Designing a nanobody against an archaeal HicB family antitoxin

A tryptophan on a beta strand was the most distinctive residue of this site on the target, an archaeal HicB family antitoxin from a type II toxin-antitoxin system.

Target sequence: MSDGDPTERSSTDPDLPAGWTVWNDEPEGRRILAYRPDVFDGDEFPPACMPTLYVAAGAPNRPASEAEYGTTRVWRVEFFLEPEVELVPARTYDTREEAVAGARELAAEFARGELDYRGAYQVPREEYFDELDELTGE

Starting nanobody (VHH): QVQLVQSGGGLVQAGGSLRLSCAASVRTLSGFLVGWYRQAPGKQRELVADILSSRHAEYADSGKGRFTISRDNAKNTVYLQMNRLKPEDTAVYYCHASSIANDALEAWGQGTQVTVSS

The predicted pose of the binder on its target:
Amino acid sequence: MSDGDPTERSSTDPDLPAGWTVWNDEPEGRRILAYRPDVFDGDEFPPACMPTLYVAAGAPNRPASEAEYGTTRVWRVEFFLEPEVELVPARTYDTREEAVAGARELAAEFARGELDYRGAYQVPREEYFDELDELTGE
Amino acid sequence: QVQLVQSGGGLVQAGGSLRLSCAASVRTLSGFLVGWYRQAPGKQRELVADILSSRHAEYADSGKGRFTISRDNAKNTVYLQMNRLKPEDTAVYYCHASSIANDALEAWGQGTQVTVSS
């Protein structure tokens, strides 16, 4: 819980694939990974286009108020390219540790160019896709 | 830079509702973690809720089940709907936005007083 203070700034995690940083890591709570924030900084590409991995307690697609009483807590990993564009279906895990590992695996798959970001969009984003192709080493 | 302008707030009886607004004037809040914080006299500022996207909201225990954070991307505005207000919710409420992509892009709103009378 980030009580009283804003979210902790970006940091380097040596266990993460190249290009990924830990932007937020709450003990026993939420963890947010950001891909190449140096590229998605507002110049050529806005921060809204920054690939993001979001780890949190609770089932996907449920209002937070409905998830607050879980005696058996699930953890979810969501991967989105823009706020409303999911790259893969949300994944659920029994523990936070498993969710963190799952997010790391997705980060690695993305960095290796193994995820289909073109398939996540219904409209062309060719300049964006070209940039992602270049960043992921394809 | 990002500039945040808050509106809403005021005096309300216990059990009542208020909606706080936090609007950005110069850029989209997409890619920003936007949070509402509150500070009561003599207490430390505490997180109430934050939201990264319309689908990624988190709540502090004190308001869970009563408060809802949401965002309207077309209006570049984040809302905090506060229902079933209690006197202990009395505080100055601040919105805060921080860019995931650029640590230097952050801002606080000016603050708005919420007073809940019993």

Numbering runs sequentially along each chain and follows no antibody scheme. All structures and mutation effects were inferred by computation, and none was measured.

In the starting design, the first lead, that tryptophan, target W23, touched binder L33 in CDR1 and binder S98 and I100 in CDR3. CDR2 lay across target Y54 and F80, with salt bridges to nearby charged residues.

1. The CDR3 mutation S98N was expected to leave affinity about unchanged. Serine had hydrogen-bonded to target R9 and rested against target W23, whereas asparagine only grazed them, which suggested that these contacts contributed little. The starting design remained the current lead.

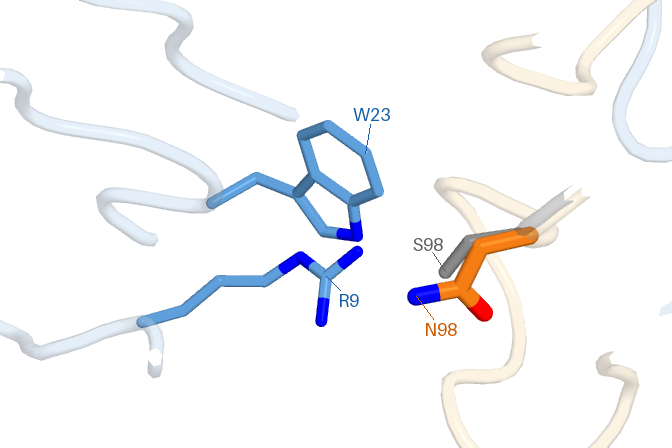
Binder S98N near target R9 and W23, with the old side chain gray, the new one orange and target residues blue. In every panel, a dashed line is a polar contact in that particular model; the text follows the consensus of the predictions, so the two can differ.

2. I100Y, also in CDR3, was expected to enhance affinity. Isoleucine had touched target W23 and M50, with a backbone hydrogen bond to W23. In a shifted pose, tyrosine kept both neighbors, reached target T21, A34 and P37, and hydrogen-bonded to target T21 and the V22 backbone. Its long ring and polar tip probably covered this surface better. The mutant became the current lead.

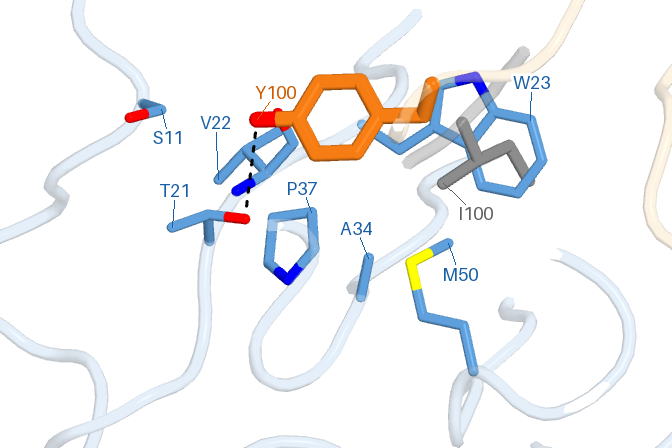
Binder I100Y among target T21, V22, W23, A34, P37 and M50.

3. With S53L in CDR2, the nanobody was expected to be a much weaker binder. Serine had sat against target P83, but the leucine mutant could not be placed reliably on the target. Leucine may have been too long for the space, though no contacts were available to confirm this. The lead kept serine.

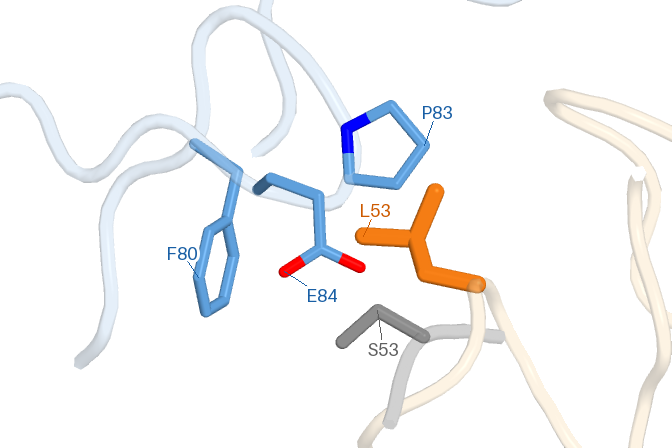
Binder S53L near target F80, P83 and E84.

4. Together, E58D in CDR2 and Y100I in CDR3 were expected to reduce affinity sharply. Glutamate had touched target R30, hydrogen-bonded to target Y54 and formed a salt bridge with target R76. The shorter aspartate lost these and lay near the like charge of target E26. The pose moved, and isoleucine retained only target W23 and M50. Either mutation could have been costly, and neither was kept.

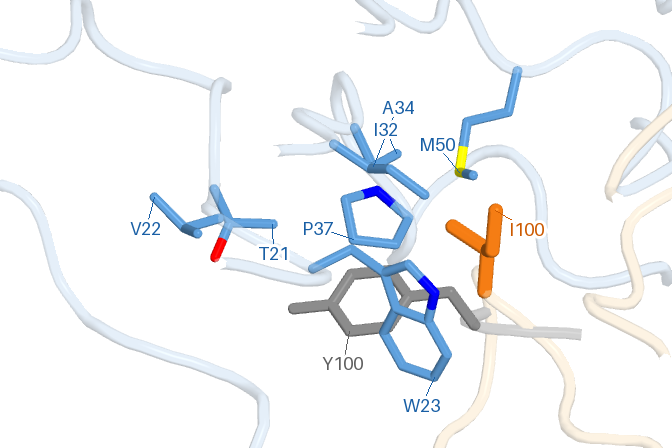
Binder Y100I, one of the paired mutations, with target T21, W23, A34, P37 and M50.

5. The CDR1 mutant S30I was expected to be a weaker binder. Isoleucine settled against target A48 and P83, which serine had hardly reached, but binder Y100 lost its contact with target M50 and its hydrogen bond to target V22. The distant losses may have outweighed the local gain. The current lead stood.

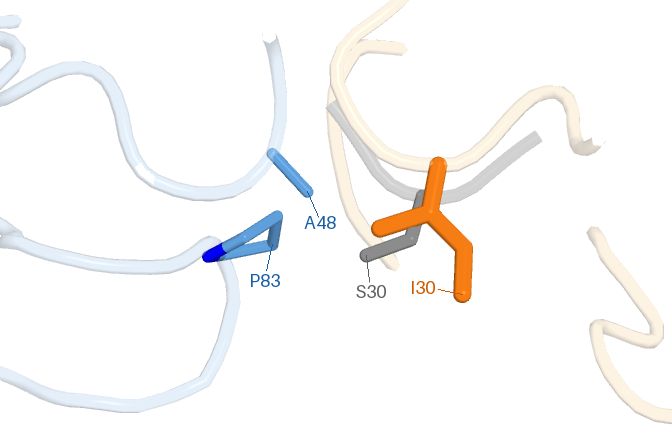
Binder S30I beside target A48 and P83.

6. S99Y in CDR3 gave a mutant expected to be a stronger binder. Serine had touched only target P47, while tyrosine also met target F40, D41 and M50 and hydrogen-bonded to the F40 backbone. As the pose adjusted, binder F32 reached target P47, although binder Y100 and A101 gave up some contacts. Filling this largely nonpolar patch apparently mattered more, and the mutation was carried forward.

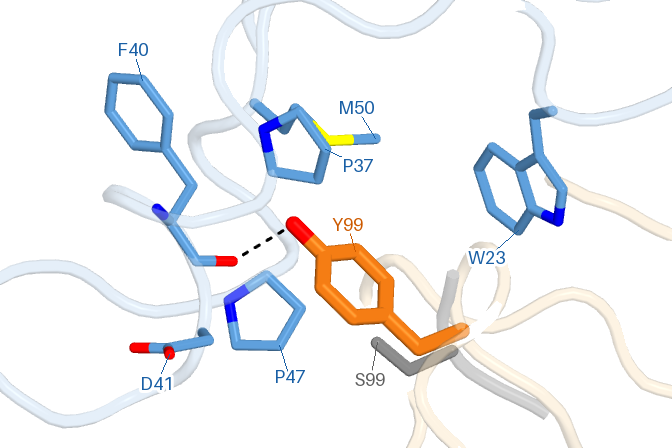
Binder S99Y among target W23, P37, F40, D41, P47 and M50.

7. L33E in CDR1 was expected to reduce affinity greatly. Leucine had lain against target W23, and the glutamate mutant yielded no trustworthy pose. A plausible cause was the cost of stripping water from a charged group beside the tryptophan ring. Leucine stayed.

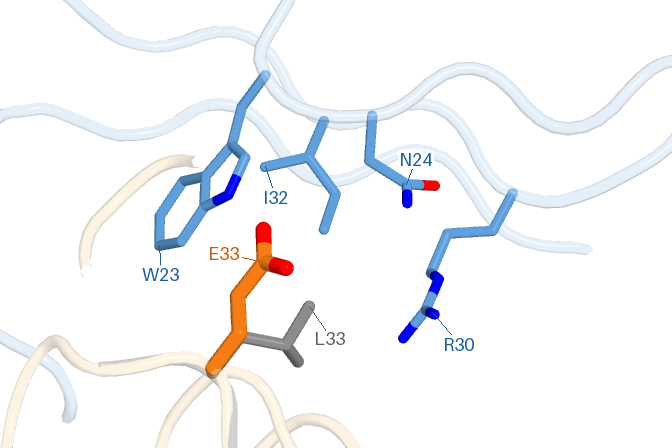
Binder L33E, laid onto the earlier design's pose, near target W23, N24, R30 and I32.

8. The reversion Y100I, now made alone, was expected to give a much weaker binder. In an altered pose, isoleucine touched target W23, P37 and M50, but lost target A34 and both the packing and the hydrogen bond with target T21. Binder Y99 evidently could not stand in for its neighbor, so the current lead kept both tyrosines.

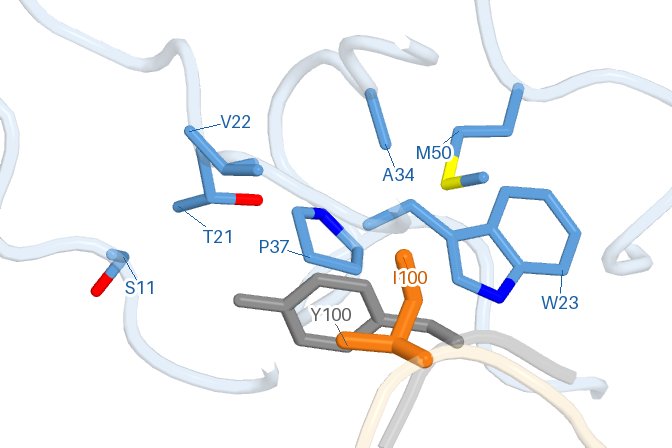
Binder Y100I with target T21, W23, A34, P37 and M50.

9. Introducing G31F into CDR1 was expected to reduce affinity substantially. Glycine had only skimmed the surface, whereas phenylalanine pressed against target P47, A48, M50, T52, F80 and P83. However, binder F32 lost target P47, and binder L52 lost target I32 and F80. The ring probably gained its contacts by displacing useful ones, and it was discarded.

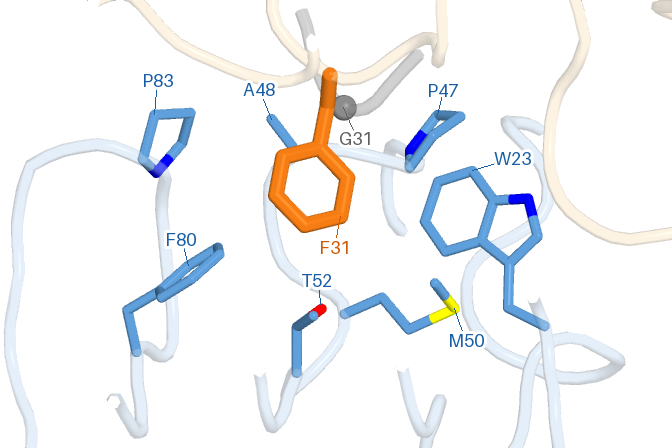
Binder G31F among target P47, A48, M50, T52, F80 and P83.

10. The CDR2 mutant S54H was expected to bind about as strongly as the current lead. Serine and histidine each hydrogen-bonded to target E84, so the larger side chain seemed to add nothing. It was not adopted.

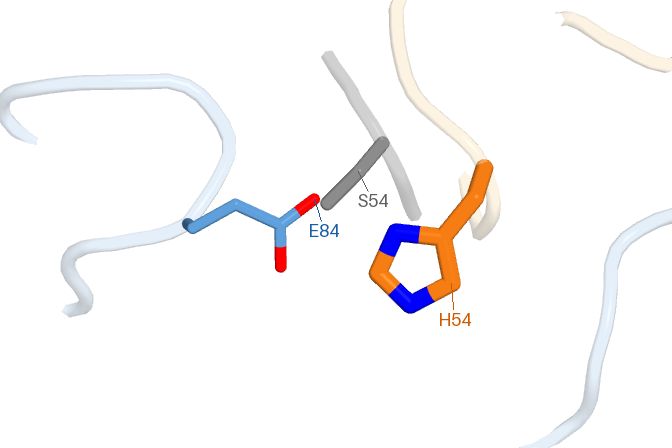
Binder S54H beside target E84.

11. S30I in CDR1, combined with S53T in CDR2, was expected to enhance affinity. Isoleucine turned glancing contacts with target A48 and P83 into close packing, and threonine added target F80 to serine's contact with P83. The pose shifted, bringing binder Y99 onto target P37 at the cost of some CDR2 contacts, including the salt bridge from binder R55 to target E78. Since S30I had been unfavorable in an earlier lead, the gain could have reflected threonine, the pairing or the presence of Y99. Both mutations entered the current lead.

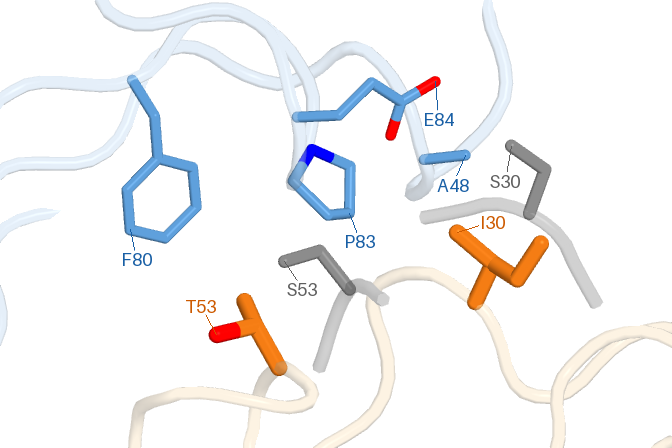
Binder S30I and S53T around target A48, F80, P83 and E84.

12. For Y99F in CDR3, little change in affinity was expected. Phenylalanine lost the hydrogen bond to the target F40 backbone but preserved the packing against target W23, P37, F40, D41, P47 and M50. The ring therefore seemed to matter more than the hydroxyl. The lead retained tyrosine.

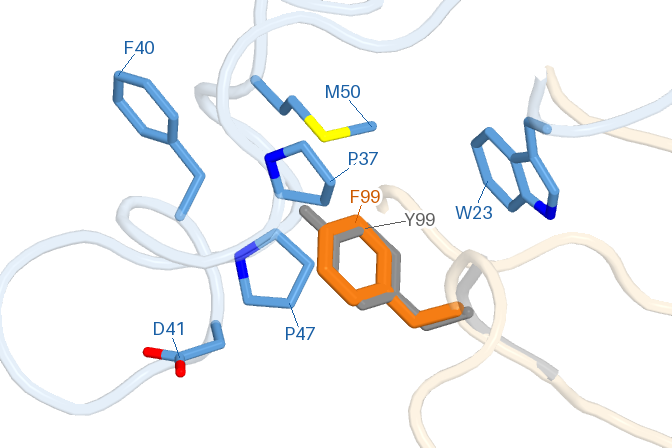
Binder Y99F among target W23, P37, F40, D41, P47 and M50.

13. A mutant carrying G31N in CDR1 and H56F in CDR2 was expected to be a far weaker binder. Unlike glycine, asparagine sat firmly against target P47 and M50 and hydrogen-bonded to the P47 backbone. Phenylalanine kept histidine's packing but traded its hydrogen bond to target E78 for a backbone one to target Y54. The pose changed, and binder F32 and Y99 lost contacts. The effects could not be separated, and both mutations were dropped.

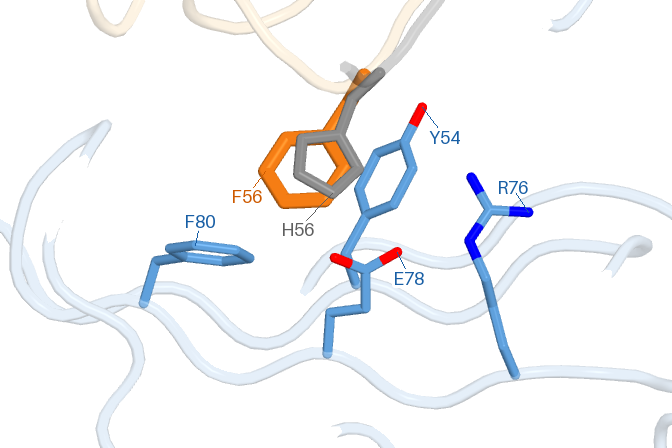
Binder H56F, one of the paired mutations, with target Y54, R76, E78 and F80.

14. The CDR2 charge reversal E58K was expected to reduce affinity steeply. Lysine still touched target R30, but it lost glutamate's hydrogen bond to target Y54, and the pose moved. Repulsion between lysine and that arginine was a likely cause. Glutamate remained.

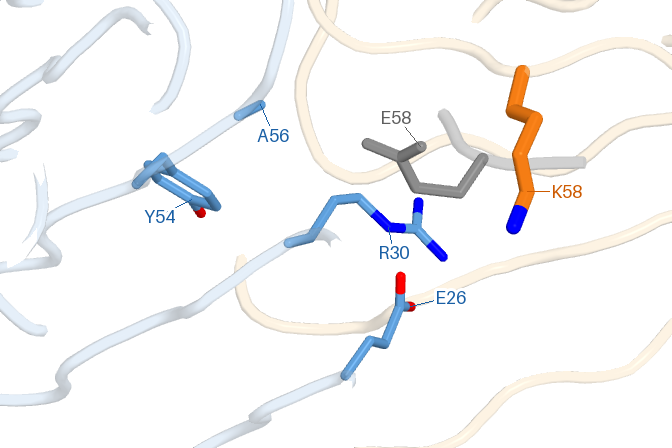
Binder E58K near target E26, R30, Y54 and A56.

15. Reverting CDR3 with Y99S and Y100I was expected to produce a much weaker binder. Serine scarcely reached target W23 and left the rest of the tyrosine's patch, while isoleucine lost target S10, T21 and P37. The new pose restored the salt bridge from binder E58 to target R76, apparently without making up for the missing rings. The current lead was unchanged.

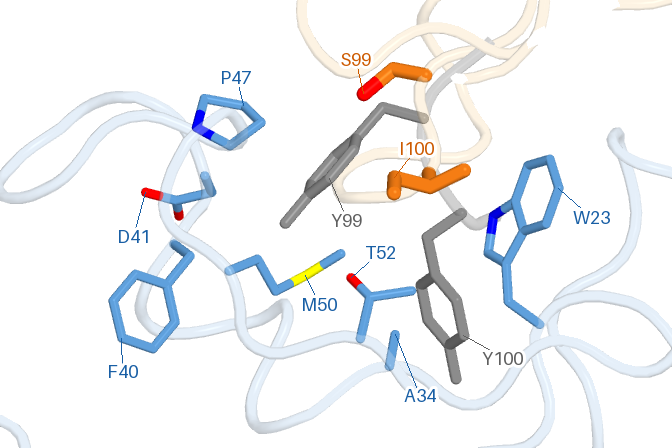
Binder Y99S and Y100I with target W23, A34, F40, D41, P47 and M50.

16. Pairing G31S in CDR1 with Y59R in CDR2 was expected to reduce affinity markedly. Serine met target P47 more closely than glycine had, but arginine only brushed target Y69, against which tyrosine had packed. Binder Y99 also lost target D41. Crowding in CDR1, the lost aromatic contact or both could have been responsible, and neither mutation was kept.

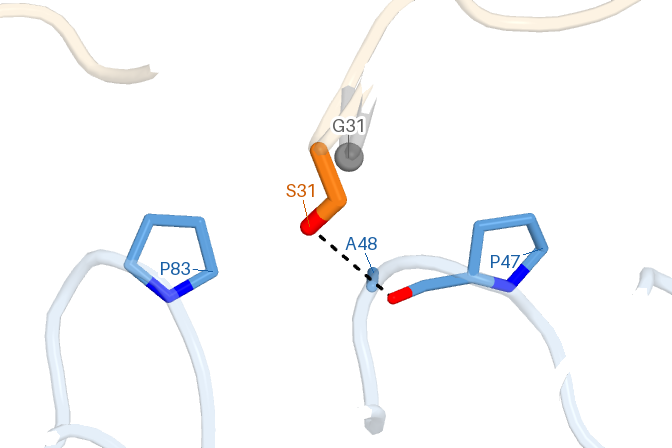
Binder G31S, one of the paired mutations, near target P47, A48 and P83.

The best design overall was mutant 11, which carried S30I, S53T, S99Y and I100Y. Its interface was predicted with confidence, and it was expected to be a much stronger binder than the starting nanobody.

Final sequence: QVQLVQSGGGLVQAGGSLRLSCAASVRTLIGFLVGWYRQAPGKQRELVADILTSRHAEYADSGKGRFTISRDNAKNTVYLQMNRLKPEDTAVYYCHASYYANDALEAWGQGTQVTVSS

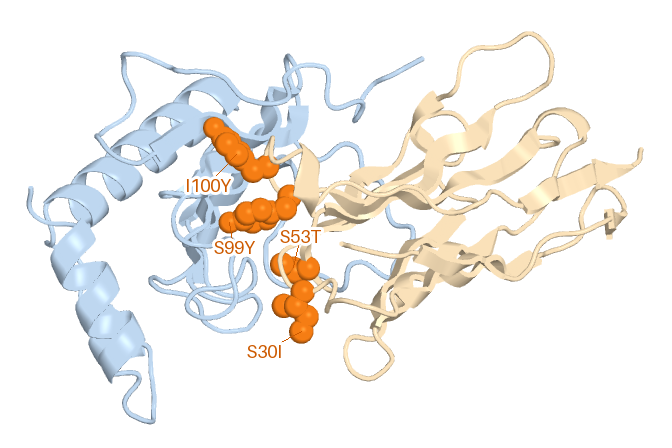
The final complex, with the target pale blue, the binder pale orange and the side chains that differ from the start as orange spheres.

Against this target, the predictions favored aromatic side chains at binder positions 99 and 100, around target W23. Tyrosine or phenylalanine served at 99, while tyrosine at 100 also supplied a hydrogen bond to target T21. They favored binder I30 and T53 as a pair against target P83, nonpolar binder L33 against target W23, and binder E58 beside target R30 and Y54. Binder H56 and Y59 seemed worth keeping, though neither was changed alone, and positions 54 and 98 each tolerated a polar replacement.

The predictions disfavored glutamate at binder position 33, leucine at 53, lysine at 58 and loss of the CDR3 rings. They also favored leaving glycine at 31, although only phenylalanine was tested there alone. Extra contacts at that position were no guarantee of higher predicted affinity.